# Single edits to a minibinder against a Lachnospiraceae glutaredoxin family protein

Target, a glutaredoxin family protein from Lachnospiraceae: MKELTWFYMKGCPYCAQAGRALEELKKENPSYENVSIHQIDENAEPETADKYDYYSVPSIFLGDEKLYEAHRGEGYEECKGHVKAALDKAMSE

Starting design, a minibinder of 65 residues: NILDELKRAAATADPESRADILKVITAIENGDSKDTIRAKAEFAIYEAKSKEYRKVLLRAIESLN

Structure prediction before any mutation:
Amino acid sequence: MKELTWFYMKGCPYCAQAGRALEELKKENPSYENVSIHQIDENAEPETADKYDYYSVPSIFLGDEKLYEAHRGEGYEECKGHVKAALDKAMSE
Amino acid sequence: NILDELKRAAATADPESRADILKVITAIENGDSKDTIRAKAEFAIYEAKSKEYRKVLLRAIESLN
């Protein structure tokens, strides 16, 4: 099981949406609590964030593989599906 | 000058980001309230396709204080 790297910024509605999805997913399947998630505030660690190939937050990586990057107009259920897929990927590896 | 930085960012941005940055520029030039300018800048930050554009917009918000 590999660690997810999760980029965010404070106040971002897309980040808040993904965080809510993560918490709901953990309630639905407690095994997701076993996935290690390293959350990085891109403004607190800009040099670290610049090493990763993403443009929008939140973005989720497994190693250097981008699993998810939020897009303009994304709704909660679409976001939740993507977060679930990233968790499932981390659990499978 | 923050307004000059915003204009330069808008000139090189993708069409969607440019529109958002121009709204911030217009709000500043019109003398809109600090709350209005902040709201437009925050929208542009969260919709940005570039970490660089977010940095310029964050500086614009800081200049309101």

The site on the target is built mostly from loops, which supply M9, K10, G11, C12, E42, N43, Y52, Y54, Y55, S56, V57, R72 and G73. Target helices add P13, Y14, A49 and D50. All structures and binding changes described here come from computational modelling of the interface, and none is measured.

Each design makes one edit to the baseline, the best design so far. The first baseline is the starting design, which cannot be placed on the target with confidence.

## L58→Y

Binder L58, in helix 4, has no assignable contacts and becomes a larger, aromatic tyrosine. The binder with L58→Y is predicted to underperform the baseline, so L58 stays. Its placement is also uncertain, leaving no contacts to explain the loss.

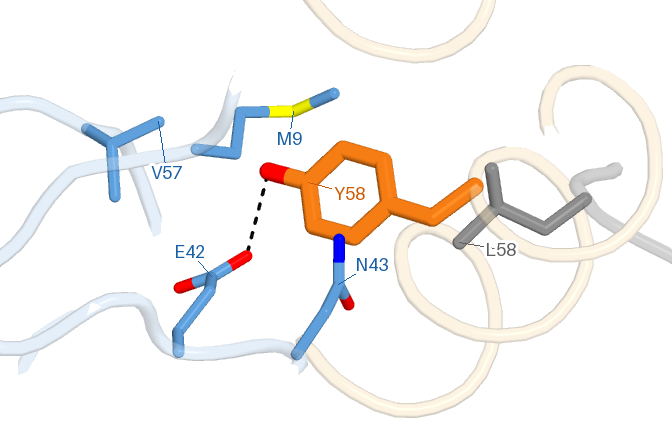
L58→Y, with the old side chain in gray, the new one in orange and target M9, E42, N43 and V57 in blue. The close-ups each come from a single predicted structure, whose polar contacts are dashed; the text follows the consensus of the predictions, so the two can differ.

## K51→W

Tryptophan replaces binder K51, a helix 4 lysine whose partners are undefined in the starting design. As modelled, K51→W is a loss for binding and is dropped. The edit trades a flexible cation for a bulky ring, but without a reliable pose the cause remains open.

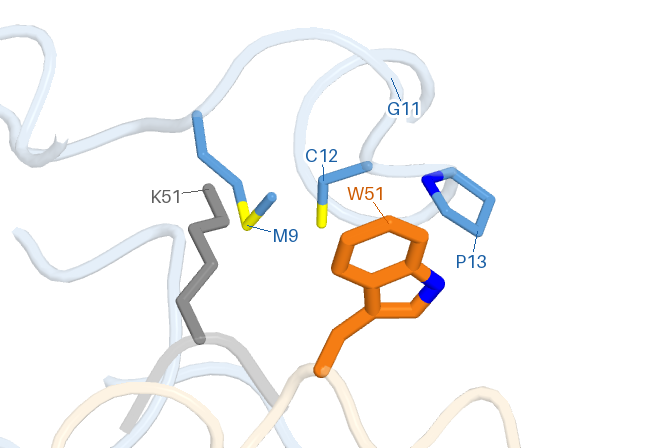
K51→W, with the old binder laid onto the new pose and target M9, G11, C12 and P13 drawn.

## S50→W

Binder S50, a loop residue with no established contacts, becomes tryptophan. This edit leaves predicted binding to the target as it is, and the baseline stands. The complex is still poorly defined, so the result does not show whether the interface has room for a large ring.

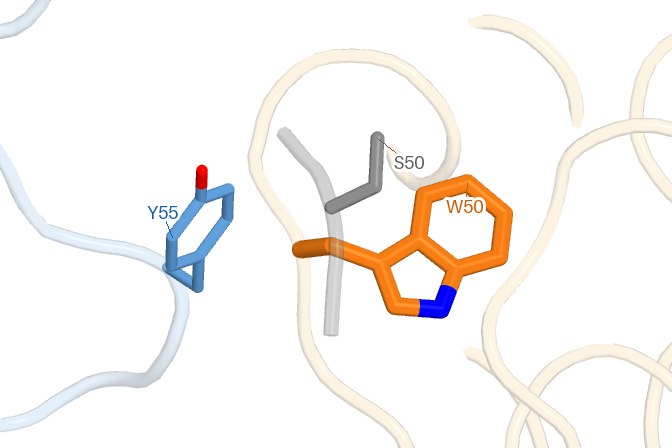
S50→W, shown with target Y55.

## E16→L

In helix 2, binder E16 gives way to leucine, removing a negative charge with no identifiable partner. If E16→L is introduced, the computed verdict is impaired binding, so E16 is retained. A polar or acidic group may be preferable here, although no dependable pose supports that inference.

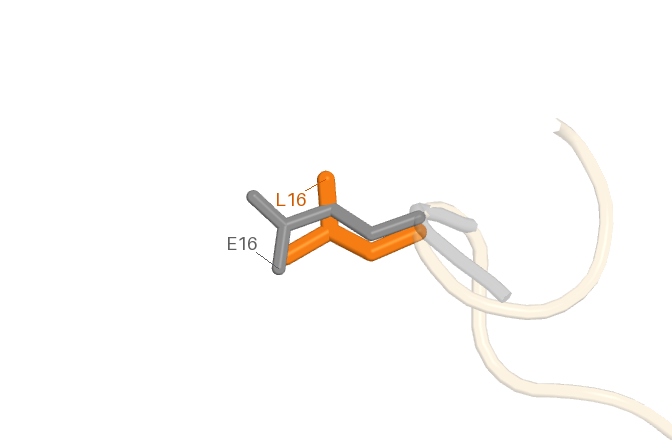
E16→L, with the old binder laid onto the new pose and no target residue close enough to draw.

## E47→Q

Binder E47 in helix 3, also without assignable contacts, becomes the similarly sized but neutral glutamine. Predicted affinity after E47→Q stands below that of the baseline, and the edit is discarded. The pose stays unresolved, but because the shape changes little, the missing charge is a plausible cause.

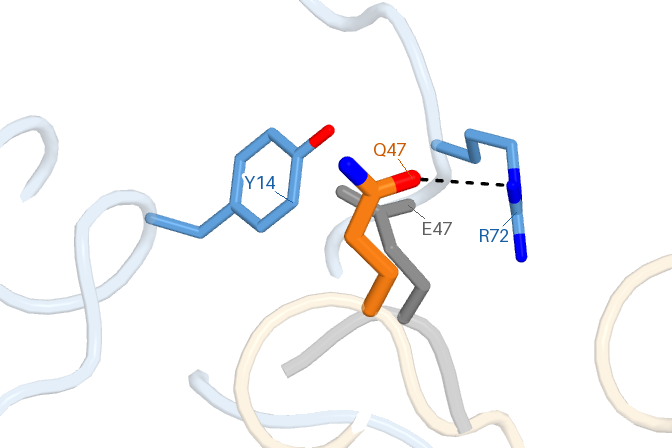
E47→Q, shown with target Y14 and R72.

## K51→V

Valine takes the place of binder K51 in helix 4, where the lysine's contacts remain unknown. The binder with K51→V is expected to bind less well than the baseline and is set aside. No trustworthy interface emerges. Valine branches close to the backbone and generally suits helices poorly, which may contribute.

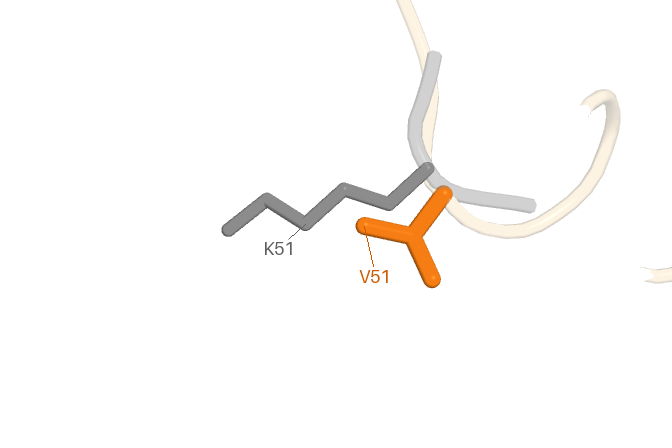
K51→V, with the old binder laid onto the new pose and no target residue near enough to show.

## S17→T

Binder S17 in helix 2, with no known target partner, gains a methyl group to become threonine. On the model's reading, S17→T is a gain for binding, and this design becomes the baseline.

The binder can now be placed on the target, yet T17 makes no consistent contact with it. The benefit may be indirect, perhaps through the packing of helix 2 within the binder.

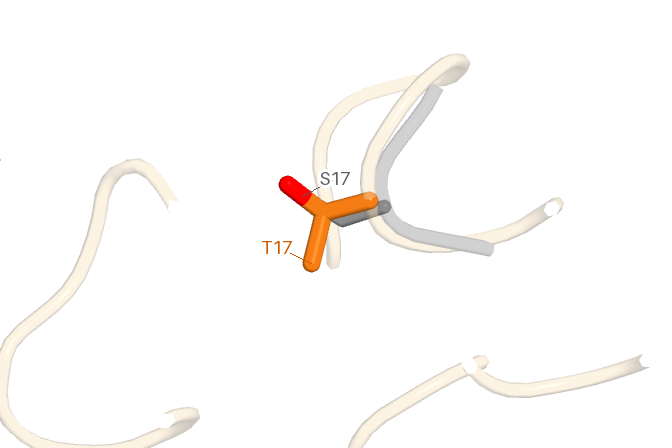
S17→T, with no target residue close enough to draw.

## S50→G

Binder S50, in the loop between helices 3 and 4, forms a backbone-to-backbone hydrogen bond with target Y55. Replacing it with glycine greatly strengthens predicted binding, and S50→G joins S17→T in the baseline.

G50 keeps the backbone bond. Elsewhere, binder E16 gains a salt bridge with target R72 and binder R54 settles against target V57, while binder Y46 loses a hydrogen bond to the backbone of target G11. Glycine reaches backbone angles that are unfavorable for both serine and tryptophan, so it may relax the turn and seat the helices better.

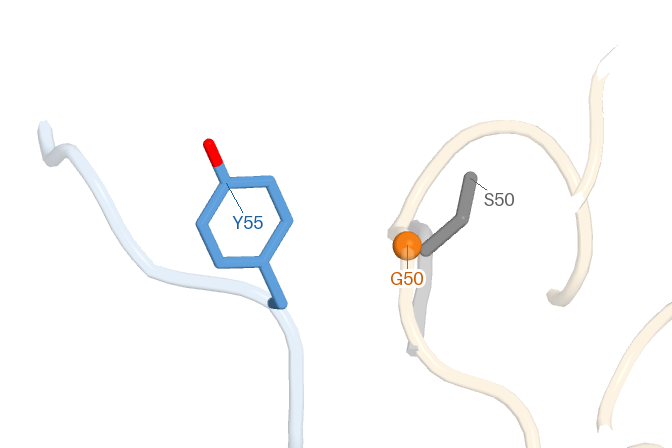
S50→G, shown with target Y55.

## K51→L

Binder K51 in helix 4 now hydrogen-bonds to the backbone of target A49, Y52 and Y54 and lies against target A49 and Y54. If leucine is introduced here, binding is expected to suffer, so the baseline keeps K51.

L51 rests only against target E42. It cannot donate side-chain hydrogen bonds to backbone carbonyls, and its limited packing probably fails to make up for the lysine's contacts.

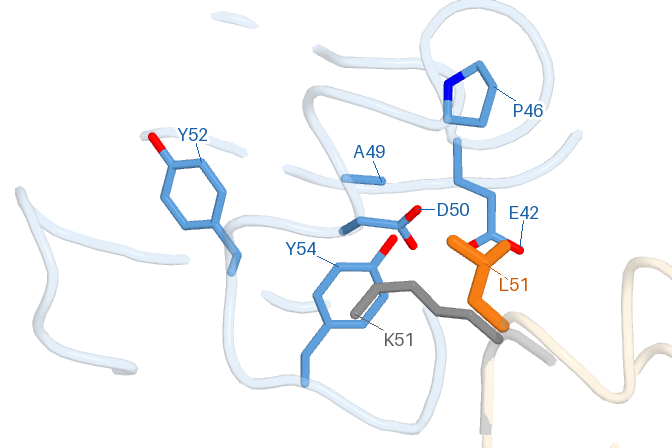
K51→L, shown with target E42, P46, A49, D50, Y52 and Y54.

## K55→Y

Binder K55, one turn further along helix 4, forms a salt bridge with target D50 and is changed to tyrosine. Computed affinity after K55→Y falls below that of the baseline, and the edit is not kept.

The tyrosine still reaches target D50, through a hydrogen bond. A neutral hydroxyl is likely a poorer partner for this carboxylate than a charged amine.

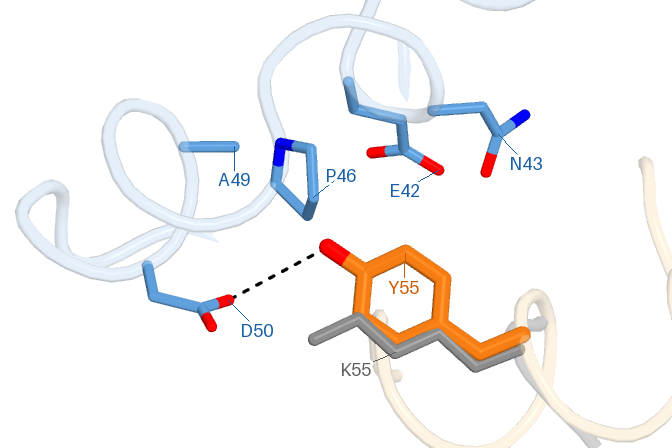
K55→Y, shown with target E42, N43, P46, A49 and D50.

## I45→L

Binder I45 in helix 3 sits against target M9 and is exchanged for its isomer, leucine. The binder with I45→L is predicted to outbind the baseline, and the edit is carried forward with S17→T and S50→G.

L45 contacts the same methionine, so a change of partner does not explain the gain. Leucine branches further from the backbone, which may improve the hydrophobic fit or favor the helix.

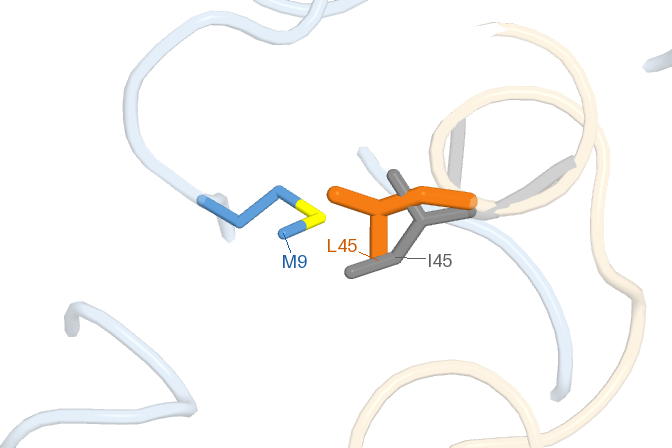
I45→L, shown with target M9.

## A48→L

Binder A48, in the loop after helix 3, only grazes target Y55 and S56 and is enlarged to leucine. By the model's account, A48→L is a large loss for binding, and alanine stays.

L48 makes the same faint contacts, and binder E47 gains a backbone hydrogen bond to target R72. Neither observation explains the loss. One possibility is that the larger side chain crowds the loop and strains its shape.

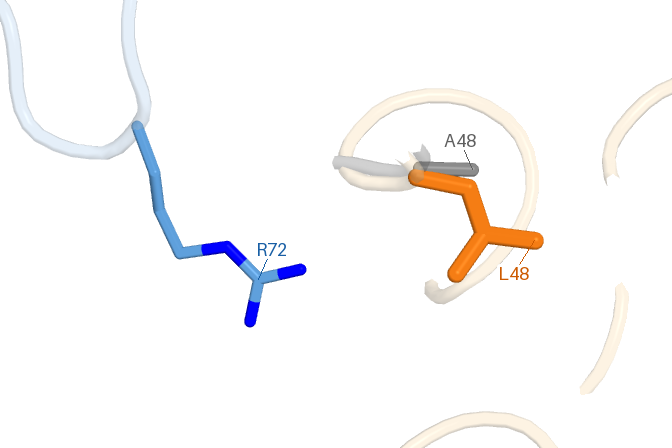
A48→L, shown with target R72.

## R54→F

Binder R54 in helix 4 forms a salt bridge with target E42 and a hydrogen bond to the backbone of target Y55. Phenylalanine at this position sharply weakens modelled binding, and the edit is rejected.

The variant can no longer be positioned reliably on the target. A phenyl ring has neither the charge nor the hydrogen-bond donors of arginine, which suggests that these polar interactions anchor the binder.

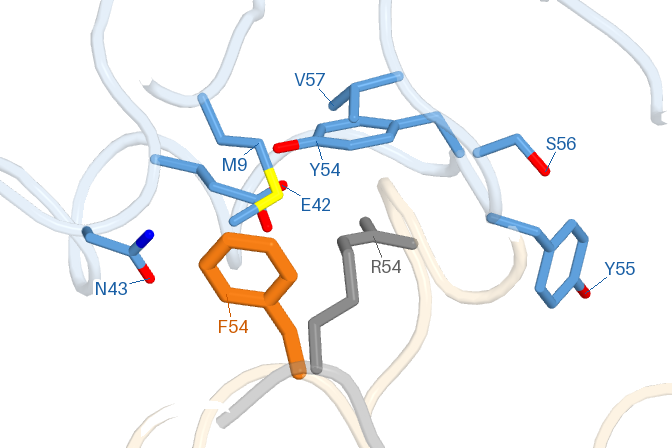
R54→F, with the variant laid onto the earlier design's pose and target M9, E42, N43, Y54, Y55, S56 and V57 drawn.

## Y46→T

Binder Y46 in helix 3 lies across target M9, G11, C12 and P13 and is shortened to threonine. With Y46→T in place, the predicted verdict is severely impaired binding, so Y46 remains.

T46 touches only target P13. Binder E47 again gains a backbone hydrogen bond to target R72, which does not rescue the design. The broad aromatic ring probably covers this stretch of the target in a way that a small, branched side chain cannot.

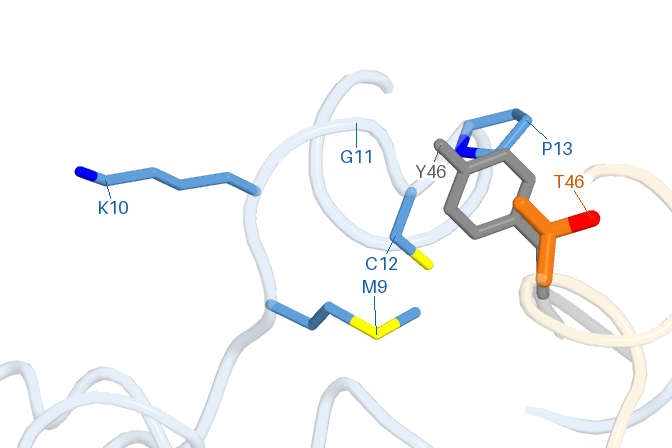
Y46→T, shown with target M9, K10, G11, C12 and P13.

## E16→D

Binder E16 in helix 2 leans against target R72 and forms a salt bridge with it, and the edit shortens it to aspartate. Expected affinity after E16→D is about level with that of the baseline, which is unchanged.

D16 still touches target R72 but loses the salt bridge, so that bridge appears dispensable. Together with the earlier loss for leucine, this suggests that an acidic group near the arginine may be enough, although the two edits start from different baselines.

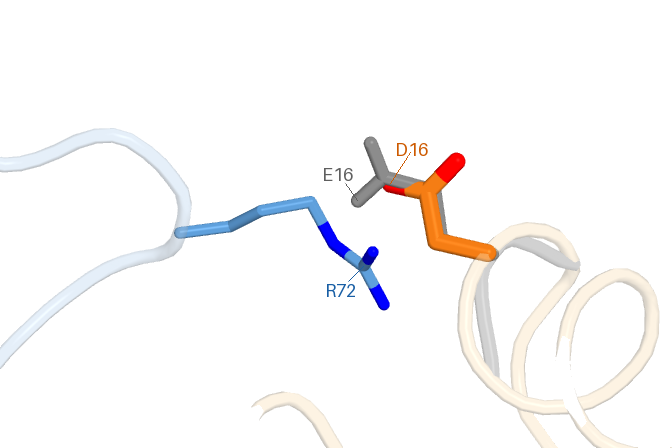
E16→D, shown with target R72.

## K51→M

Methionine replaces binder K51, the helix 4 lysine that bonds to the backbone of target A49, Y52 and Y54 and rests on target A49 and Y54. The binder with K51→M roughly matches the baseline in predicted binding and is not adopted.

M51 lacks the hydrogen bonds and instead lies along target E42, P46, A49 and D50, while binder K55 loses its salt bridge with target D50. The long, unbranched side chain may offset these losses through packing that leucine cannot achieve. A preference for such a shape would also fit the earlier results with valine and tryptophan.

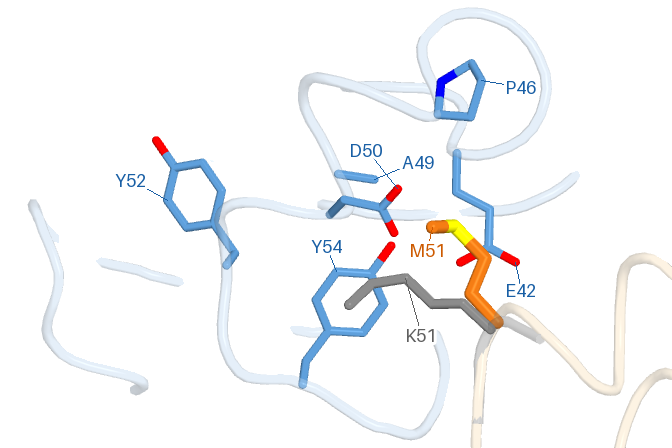
K51→M, shown with target E42, P46, A49, D50, Y52 and Y54.

## L58→P

Binder L58 in helix 4 makes only glancing contact with target N43 and becomes proline. As computed, L58→P is a large loss for binding, and leucine is kept.

P58 has no persistent target contact, and binder K51 loses its hydrogen bond to the backbone of target A49. Proline lacks the amide hydrogen used in helical bonding, so it probably distorts the helix that presents binder K51, R54 and K55.

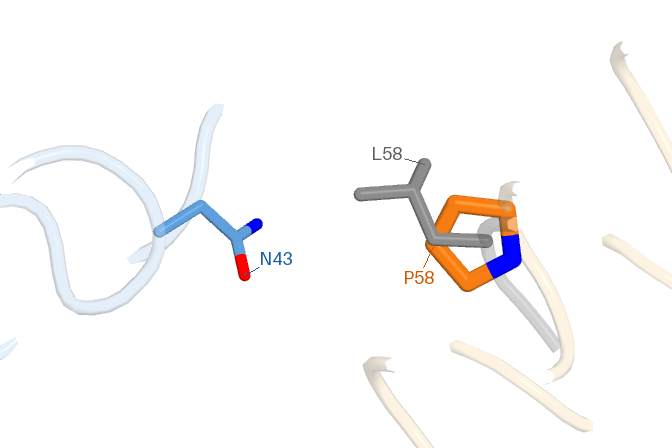
L58→P, shown with target N43.

## Final design

The best design of the series carries S17→T, I45→L and S50→G. Its predicted binding is far better than that of the starting design, and its interface is modelled with confidence.

Final sequence: NILDELKRAAATADPETRADILKVITAIENGDSKDTIRAKAEFALYEAKGKEYRKVLLRAIESLN

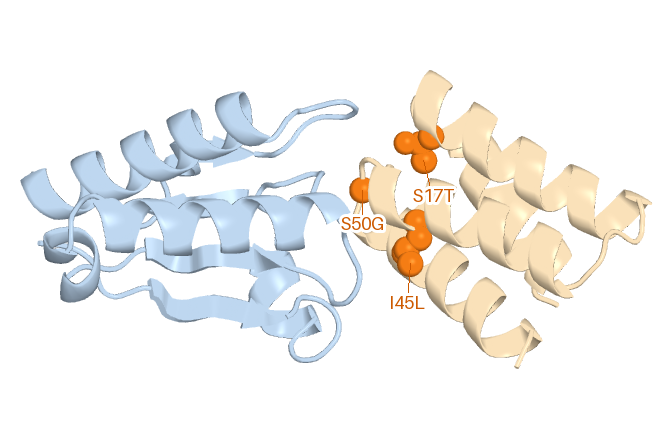
The whole final complex, with the target in pale blue, the binder in pale orange and the side chains that differ from the start as orange spheres.

## What the target wants from a binder

The predictions favor a hydrophobic patch on binder helix 3, with leucine at position 45 against target M9 and a broad aromatic residue at 46 across target M9, G11, C12 and P13. They also favor acidic residues around target R72, which forms salt bridges with binder E16, D20 and E47. Binder E47 additionally hydrogen-bonds to and lies against target Y14. Position 16 accepts either acid, and D20 is untested.

On binder helix 4, the preference is for long, basic side chains: R54 for target E42 and the target Y55 backbone, K55 for target D50, and K51 for the backbone of target A49, Y52 and Y54. Methionine is a comparable alternative at 51. The binder's connecting loop fares best with small residues, alanine at 48 and glycine at 50, whose backbone pairs with target Y55. Threonine is favored at binder position 17 despite having no lasting target contact.

The predictions argue against removing the binder's charge at 16, 47, 54 or 55, and against leucine, valine or tryptophan at 51 or tyrosine at 58. Most of all, they argue against adding bulk at 48, giving up the ring at 46 or the arginine at 54, and interrupting helix 4 with proline.